Antibody Fv design against an archaeal ArnR1-like winged helix-turn-helix domain-containing protein

The target is an ArnR1-like winged helix-turn-helix domain-containing protein from Archaea: MDEGFILANKFRRVIFDELVSGETDIKRIWKKNRMIPRVAQRIIDEFISGGIVEKKGNTYVFTEEGKKLVETIGK

The starting Fv, numbered sequentially along its heavy (H:) and light (L:) chains, is: VH: QVQLVQSGAEVKKPGASVKVSCKAFGYTFTGHVIHWVRQAPGQGLEWVGWINPDIDVTNYAQKFQGRVTMTRDTSISTAYMELSRLRSDDTAVYYCARQGQYGGPLGIWGQGTMVTVSS VL: DIQMTQSPSSVSASVGDRVTIACRASESVSDSVNWYQQRPGKAPQLLIYAASTLQSGVPSRFSGSGSGTDFTLTINSLQPEDFATYYCQQDYKAPPTFGGGTKLEIK

Structure prediction before any mutation:
Amino acid sequence: MDEGFILANKFRRVIFDELVSGETDIKRIWKKNRMIPRVAQRIIDEFISGGIVEKKGNTYVFTEEGKKLVETIGK
Amino acid sequence: QVQLVQSGAEVKKPGASVKVSCKAFGYTFTGHVIHWVRQAPGQGLEWVGWINPDIDVTNYAQKFQGRVTMTRDTSISTAYMELSRLRSDDTAVYYCARQGQYGGPLGIWGQGTMVTVSS
Amino acid sequence: DIQMTQSPSSVSASVGDRVTIACRASESVSDSVNWYQQRPGKAPQLLIYAASTLQSGVPSRFSGSGSGTDFTLTINSLQPEDFATYYCQQDYKAPPTFGGGTKLEIK
Repeated sequence: MDEGFILANKFRRVIFDELVSGETDIKRIWKKNRMIPRVAQRIIDEFISGGIVEKKGNTYVFTEEGKKLVETIGK
Repeated sequence: QVQLVQSGAEVKKPGASVKVSCKAFGYTFTGHVIHWVRQAPGQGLEWVGWINPDIDVTNYAQKFQGRVTMTRDTSISTAYMELSRLRSDDTAVYYCARQGQYGGPLGIWGQGTMVTVSS
Repeated sequence: DIQMTQSPSSVSASVGDRVTIACRASESVSDSVNWYQQRPGKAPQLLIYAASTLQSGVPSRFSGSGSGTDFTLTINSLQPEDFATYYCQQDYKAPPTFGGGTKLEIK
């Protein structure tokens, strides 16, 4: 998964930036950002299948590959 | 016991820099964002910035941009805030505070570090 | 930046009183408002998050309400240990911002 996939969609950007800021609960993220729950869940599932996010219990965190992408996008 | 322990009080002259440390105990340091919040004597709380220690990403309040640097050393579970080109209105207690595991509120606070800037 | 306006700036009350503190956001913050208590000479402590959820260990005499722009903290049956300064804070949008505080003093 590359930066272009994330930057091309505003909802992907929103969820990505929330994770960078330490928001790890998808319910909190979609409620805060007034997102449709199914849309938010689809995006997080895309990040998981793309190998940049993993689920740890009730939280979603960056993988090592995801952390590299954060450095690329954040610069 | 989850705890944040900060370095001791500092007295500085205008133009100097200060580096405050915040050591974490009792939890996985990289699992939570650390915020820095200051409070001038008799005043309210003012947000300075945050660091996500897992990914080494920071976000600073506009008024501190260019003067503040937030860092961490994950090997000793410690966050740092450095403020440069100090002036008298930087005199405040500086707190570190831990963001919740799921995000959001600041549930754990350090004891505060008094930084006094005087000629 | 989202401004948080607290009122009143101070209130004088007696043990056993009911006290209500207001906080208004300059734009909608959904339910992303937290309340902190700060006793003299101490660090702030989280009381309420997500507008209305009590932090673990916080007495049930504290309650929070609101959504959007208007939020309240209510203390039922004020106790001696509740004399402190109270801050609201939004964590909806960076930068997170605090209200100016409400000092609760013994009458």

All structures and binding effects here come from computation, not measurement.

The H:N52I candidate is predicted to bind much less strongly than the baseline, which is the starting Fv until a candidate improves on it. H:N52, in CDR-H2, hydrogen-bonds to the backbone of target V20. Isoleucine's side chain cannot do this, which may explain the loss, although the candidate has no reliable bound structure.

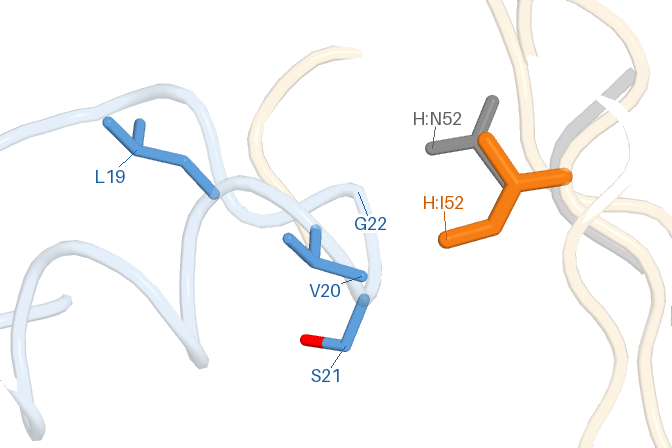
H:N52I overlaid on the baseline pose near target L19, V20, S21 and G22, with the old side chain gray, the new one orange and target residues blue. Dashes in these pictures mark polar contacts in a single prediction; the text counts only contacts that most of the models share.

Given L:K93S, the candidate is expected to roughly equal the baseline in binding. This CDR-L3 lysine only grazes target K32, and serine makes no lasting contact. A hydrogen bond from L:S28 to target R34 also disappears, at little apparent cost. The mutation is not kept.

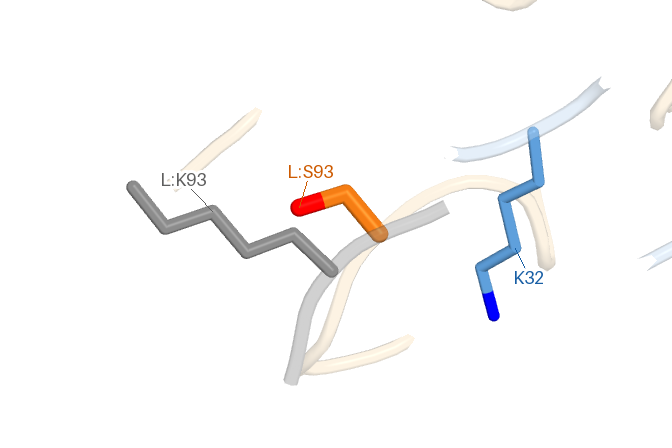
L:K93S beside target K32.

The next candidate carries H:Y102N/H:G104D, and the predicted outcome for binding is a decline. In CDR-H3, H:Y102 pairs backbones with target T24 and rests against D25, N58 and T59, while the H:G104 backbone bonds to target E23. The new pose is uncertain, but aspartate could be repelled by E23.

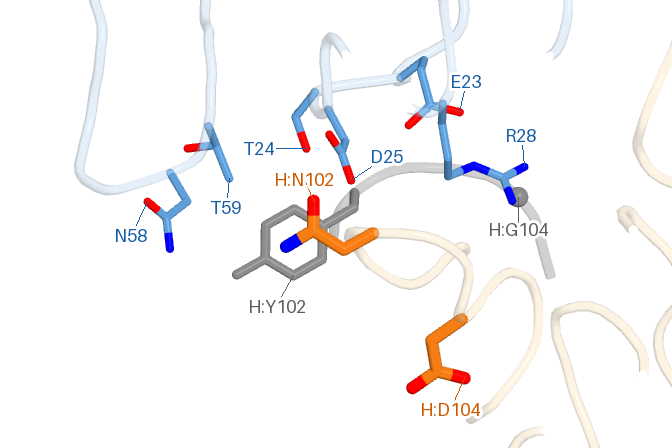
H:Y102N/H:G104D with target E23, T24, D25, R28, N58 and T59.

Judged against the baseline, the H:G103R/L:Y92F candidate's modelled hold is looser. H:G103 lightly touches target G22, E23 and R28, where arginine might be crowded or repelled by R28. L:Y92 lies against target K32, and phenylalanine removes its hydroxyl. Neither effect is isolated, and the new contacts are unresolved.

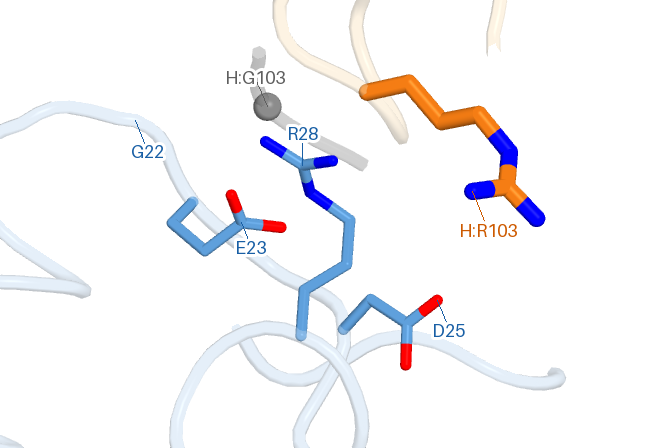
H:G103R with target G22, E23, D25 and R28.

The H:Q101N/H:Y102F candidate is predicted to bind less strongly than the baseline. Both original residues bond to target T24 through their backbones and lean on T59. A shorter amide and a ring without its hydroxyl could in principle preserve those bonds, and no dependable structure emerges to explain the decline.

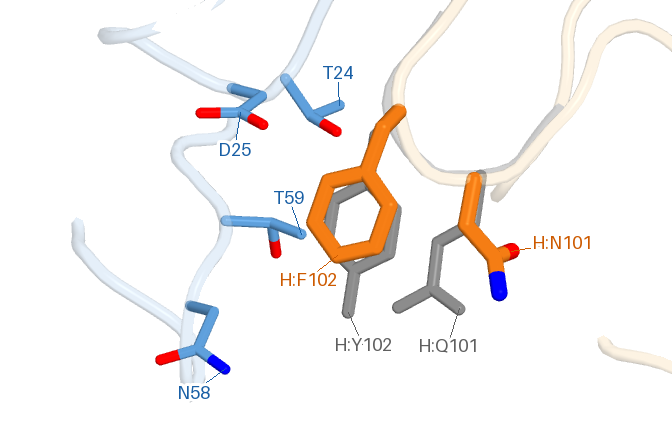
H:Q101N/H:Y102F with target T24, D25, N58 and T59.

Given H:N52G/L:Y92D, binding is expected to fall far short of the baseline. Glycine removes the amide that bonds to target V20, and aspartate removes the ring lying against target K32. The complex cannot be modelled reliably, but any attraction between aspartate and lysine seems insufficient to compensate.

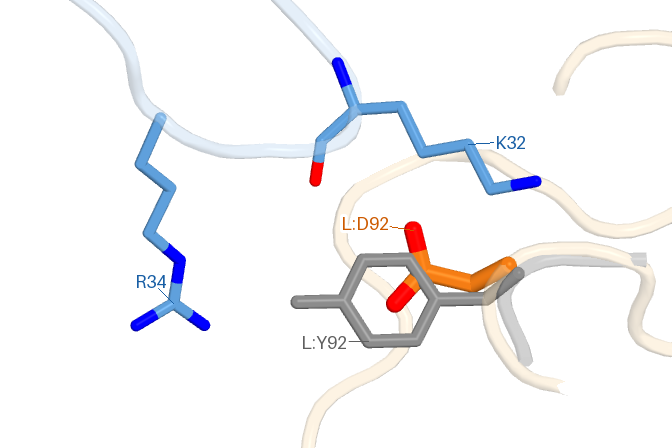
L:Y92D overlaid on the baseline pose near target K32 and R34.

With H:Y102S/H:G104H, the computed outcome for binding is a large improvement. Serine trades tyrosine's broad packing for a hydrogen bond and close contact with target D25, while histidine brushes target E18, S21, E23 and K32. The backbone pairing with target T24 passes from H:102 to H:Q101, and the backbone bond to target E23 from H:104 to H:G103. Target R28 switches its salt bridge from L:D91 to L:D31, and the bonds from L:S28 to target R34 and L:D91 to target K32 disappear. The gain may come from this resettling of the interface, with neither mutation creditable alone. This candidate becomes the baseline.

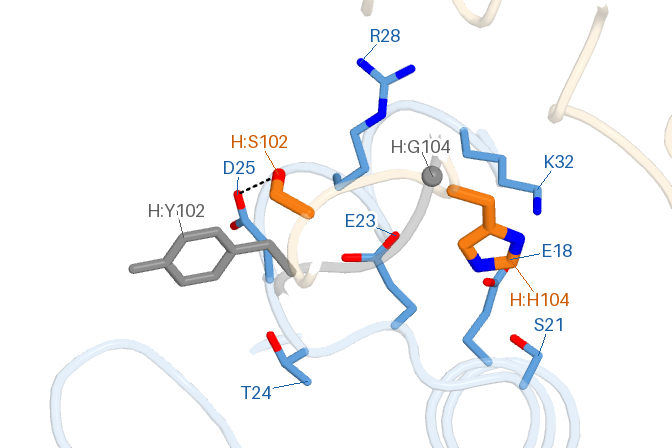
H:Y102S/H:G104H with target E18, S21, E23, T24, D25, R28 and K32.

Against this baseline, the H:N52E/L:A50V/L:Y92V candidate's predicted hold is much looser. Glutamate cannot donate asparagine's hydrogen bond to the target V20 backbone, and L:V50 adds bulk near target R28. The third mutation removes L:Y92, which now both hydrogen-bonds to and packs against target K32. Any of these could matter, and the resulting pose is uncertain.

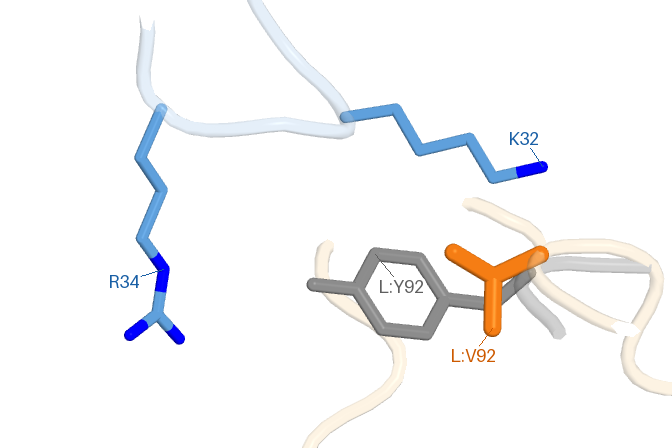
L:Y92V overlaid on the baseline pose near target K32 and R34.

The H:V33A/L:D31E/L:Y92V candidate is computed to bind much less strongly than the baseline. H:V33 only skims target S21 and G22, but L:D31, in CDR-L1, forms salt bridges with target R28 and K31. A longer acid may misalign these while valine removes the ring against target K32, though no trustworthy structure confirms it.

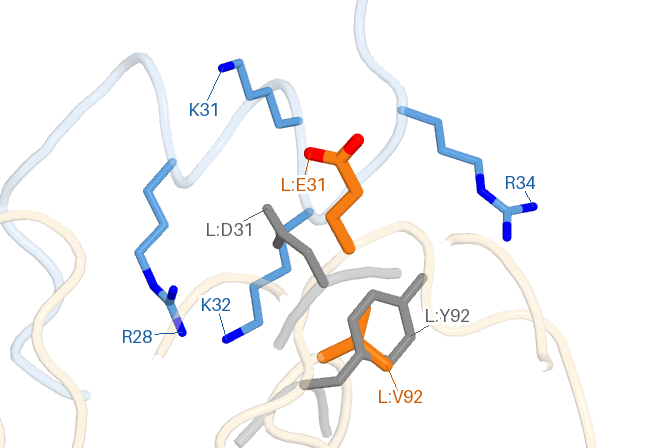
L:D31E/L:Y92V with target R28, K31, K32 and R34.

Given H:I55V/H:G107D, the candidate is expected to fall far short of the baseline in binding. H:I55 sits against target V20, F62, K67 and V70, a largely hydrophobic patch, whereas the smaller valine reaches only K67 and V70. H:107 has no stable target contact before or after, and H:Q101 loses its backbone pairing with target T24. Poorer filling of the patch is a plausible cause, though the aspartate could act indirectly.

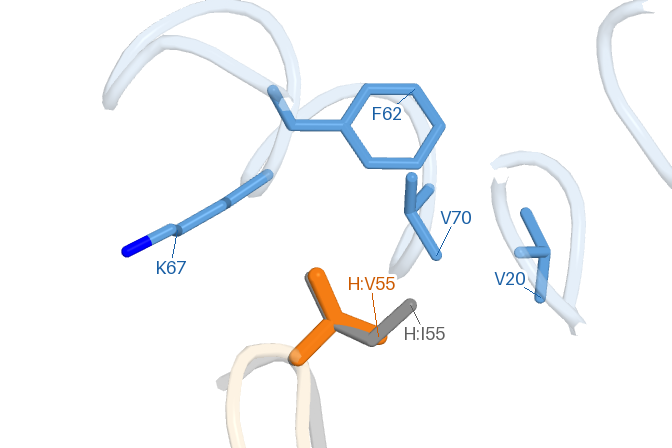
H:I55V with target V20, F62, K67 and V70.

The next mutation is H:I55L, and the predicted outcome for binding is an improvement. Leucine keeps contact with target V20, F62 and K67 but here loses V70, so the contacts alone do not explain the gain. Its different branching may suit the patch better. H:L55 joins the baseline.

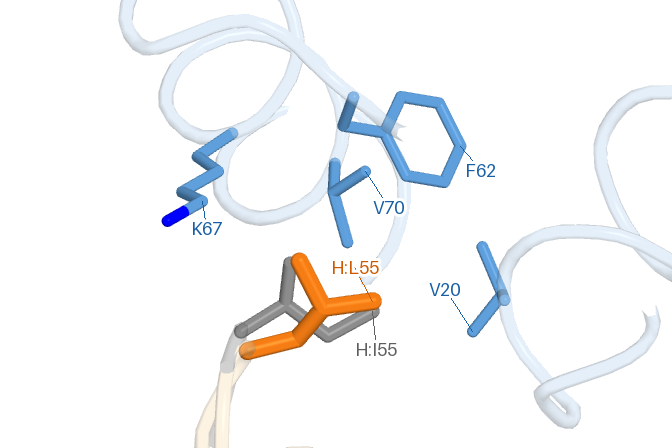
H:I55L with target V20, F62, K67 and V70.

Judged against the baseline, the H:D54F/H:Q101K/L:A94T candidate's modelled hold is about the same. H:F54 exchanges a salt bridge with target K67 for packing along F62, T63, E64 and K67, plus a backbone hydrogen bond to K67. Framework H:R72 now lies close to that like-charged lysine. H:K101 retains the backbone bonds to target T24, and L:94 stays out of steady contact. The candidate is not adopted.

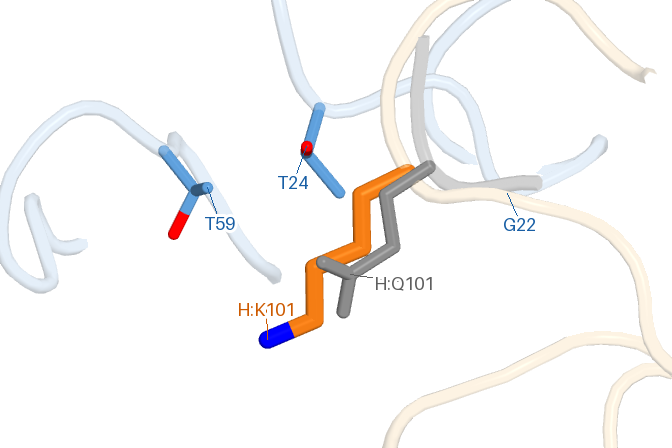
H:Q101K with target G22, T24 and T59.

The H:G31S/H:D54F/H:G107E candidate is predicted to bind more strongly than the baseline. H:F54 again replaces the salt bridge with packing across target F62, T63, E64 and K67 and a backbone bond, with H:R72 near K67. Neither H:31 nor H:107 engages the target steadily, before or after. The ring is the obvious contributor, yet it brings no net gain in the previous candidate, so its companions probably matter in one case or both. All three mutations enter the baseline.

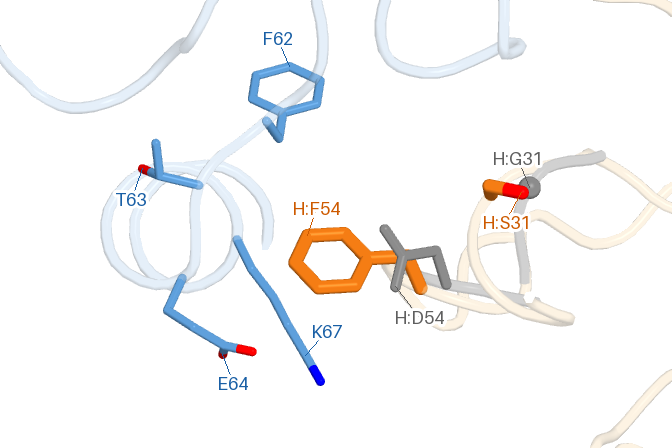
H:G31S/H:D54F with target F62, T63, E64 and K67.

Given H:H104N/L:D31F, binding is expected to fall far below the baseline. H:H104 now hydrogen-bonds to target S21, whereas asparagine only grazes that area. L:F31 rests against target K31 but forfeits the salt bridges to R28 and K31. Both polar losses probably contribute.

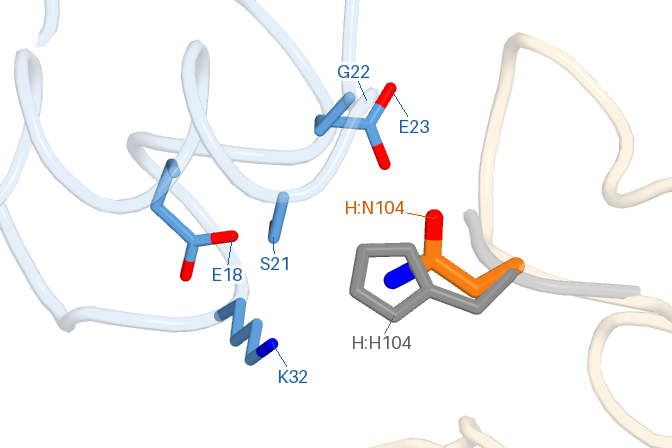
H:H104N with target E18, S21, G22, E23 and K32.

For H:F54W/H:Q99I/L:S32T, the computed outcome for binding is a steep decline. Tryptophan keeps target E64 and K67 but loses F62 and T63. H:I99 touches target G22 in place of glutamine's bond to the S21 backbone, and L:T32 loses serine's bond to target R28. The H:Q101 pairing with target T24 and H:S102 packing against target D25 also go. New bonds from H:H104 to the target S21 backbone and from L:D91 to target K32 apparently cannot compensate.

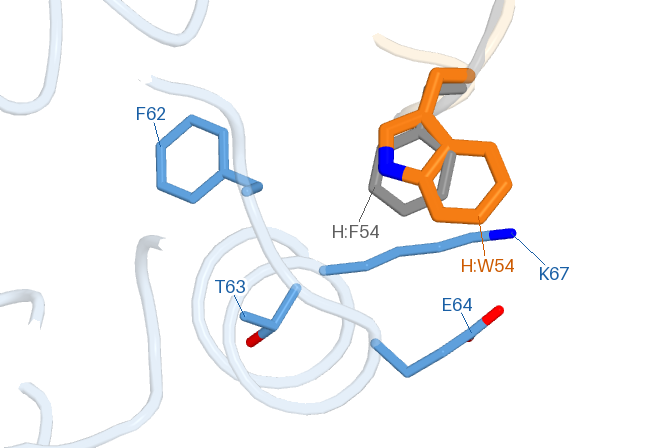
H:F54W with target F62, T63, E64 and K67.

Compared with the baseline, the H:H104S candidate's predicted hold is looser. Histidine's bond to target S21 disappears and serine finds no steady partner, although H:Q101 gains packing against target T24. Serine is probably too short to stand in.

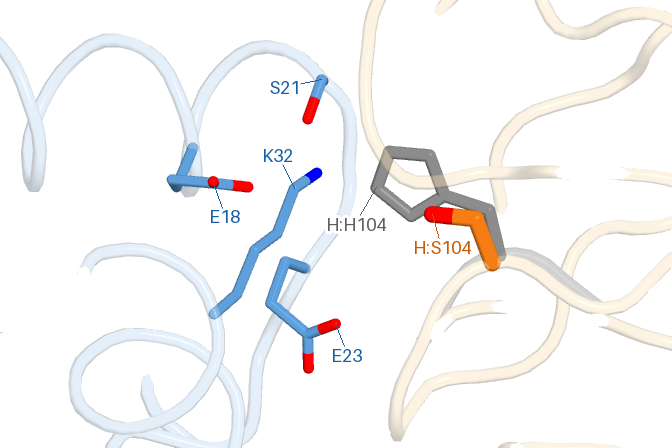
H:H104S with target E18, S21, E23 and K32.

The H:H104D candidate is predicted to bind much less strongly than the baseline. It replaces the partner of target S21 with a negative charge near target E18 and E23. Repulsion would explain why aspartate fares worse than serine, though its placement is unresolved.

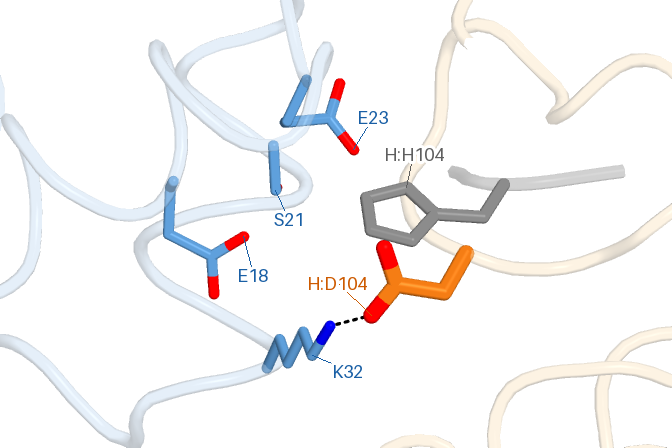
H:H104D with target E18, S21, E23 and K32.

Given H:L55V/H:H104S, the candidate is expected to fall far short of the baseline in binding. H:L55 now contacts target V20, F62, K67 and V70, and valine loses V20. Serine again lacks the bond to target S21. The H:F54 backbone bond to target K67 and H:S102 packing against target D25 vanish, while L:D91 regains its salt bridge with target R28. Since H:H104S alone costs less, valine appears harmful in its own right.

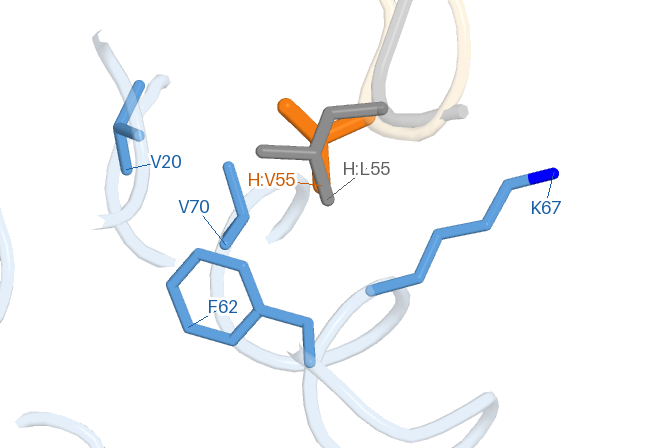
H:L55V with target V20, F62, K67 and V70.

The best design carries H:G31S/H:D54F/H:I55L/H:Y102S/H:G104H/H:G107E, has a confidently modelled interface and is predicted to bind far better than the start: VH: QVQLVQSGAEVKKPGASVKVSCKAFGYTFTSHVIHWVRQAPGQGLEWVGWINPFLDVTNYAQKFQGRVTMTRDTSISTAYMELSRLRSDDTAVYYCARQGQSGHPLEIWGQGTMVTVSS VL: DIQMTQSPSSVSASVGDRVTIACRASESVSDSVNWYQQRPGKAPQLLIYAASTLQSGVPSRFSGSGSGTDFTLTINSLQPEDFATYYCQQDYKAPPTFGGGTKLEIK

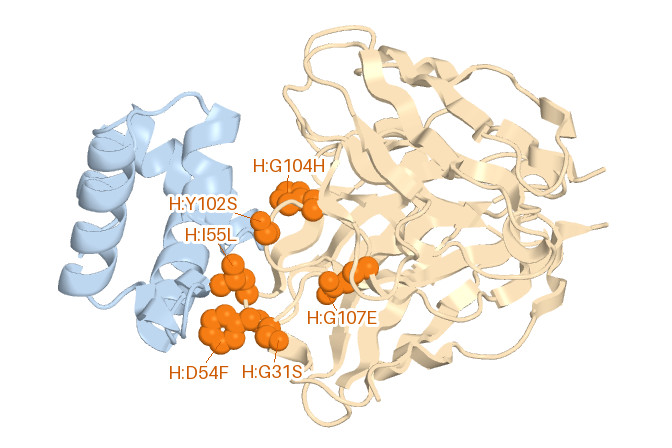
The final complex, with the target pale blue, the binder pale orange and side chains that differ from the start as orange spheres.

The predictions favor a CDR-H2 that covers the target's V20, F62, K67 and V70 patch with hydrophobic side chains. At H:55, leucine does better than isoleucine, and valine seems too small. Phenylalanine suits H:54, although its benefit is never isolated. Alongside them, the unmutated H:W50 and H:V57 pack against target V20, and H:N52 supplies a hydrogen bond to its backbone. Every candidate replacing that asparagine is predicted to bind far worse.

Along target S21 to D25, the predictions favor hydrogen bonding from CDR-H3: glutamine at H:99, the backbones of H:101 and H:G103, and a small serine at H:102 together with histidine at H:104. Facing the basic target residues R28, K31 and K32, they favor keeping the acid L:D31, the hydroxyl of L:S32 and the ring of L:Y92, though that evidence comes from combined mutations. The clearest things to avoid are losing the H:N52 amide, shrinking H:55, and putting a short or, especially, acidic side chain at H:104.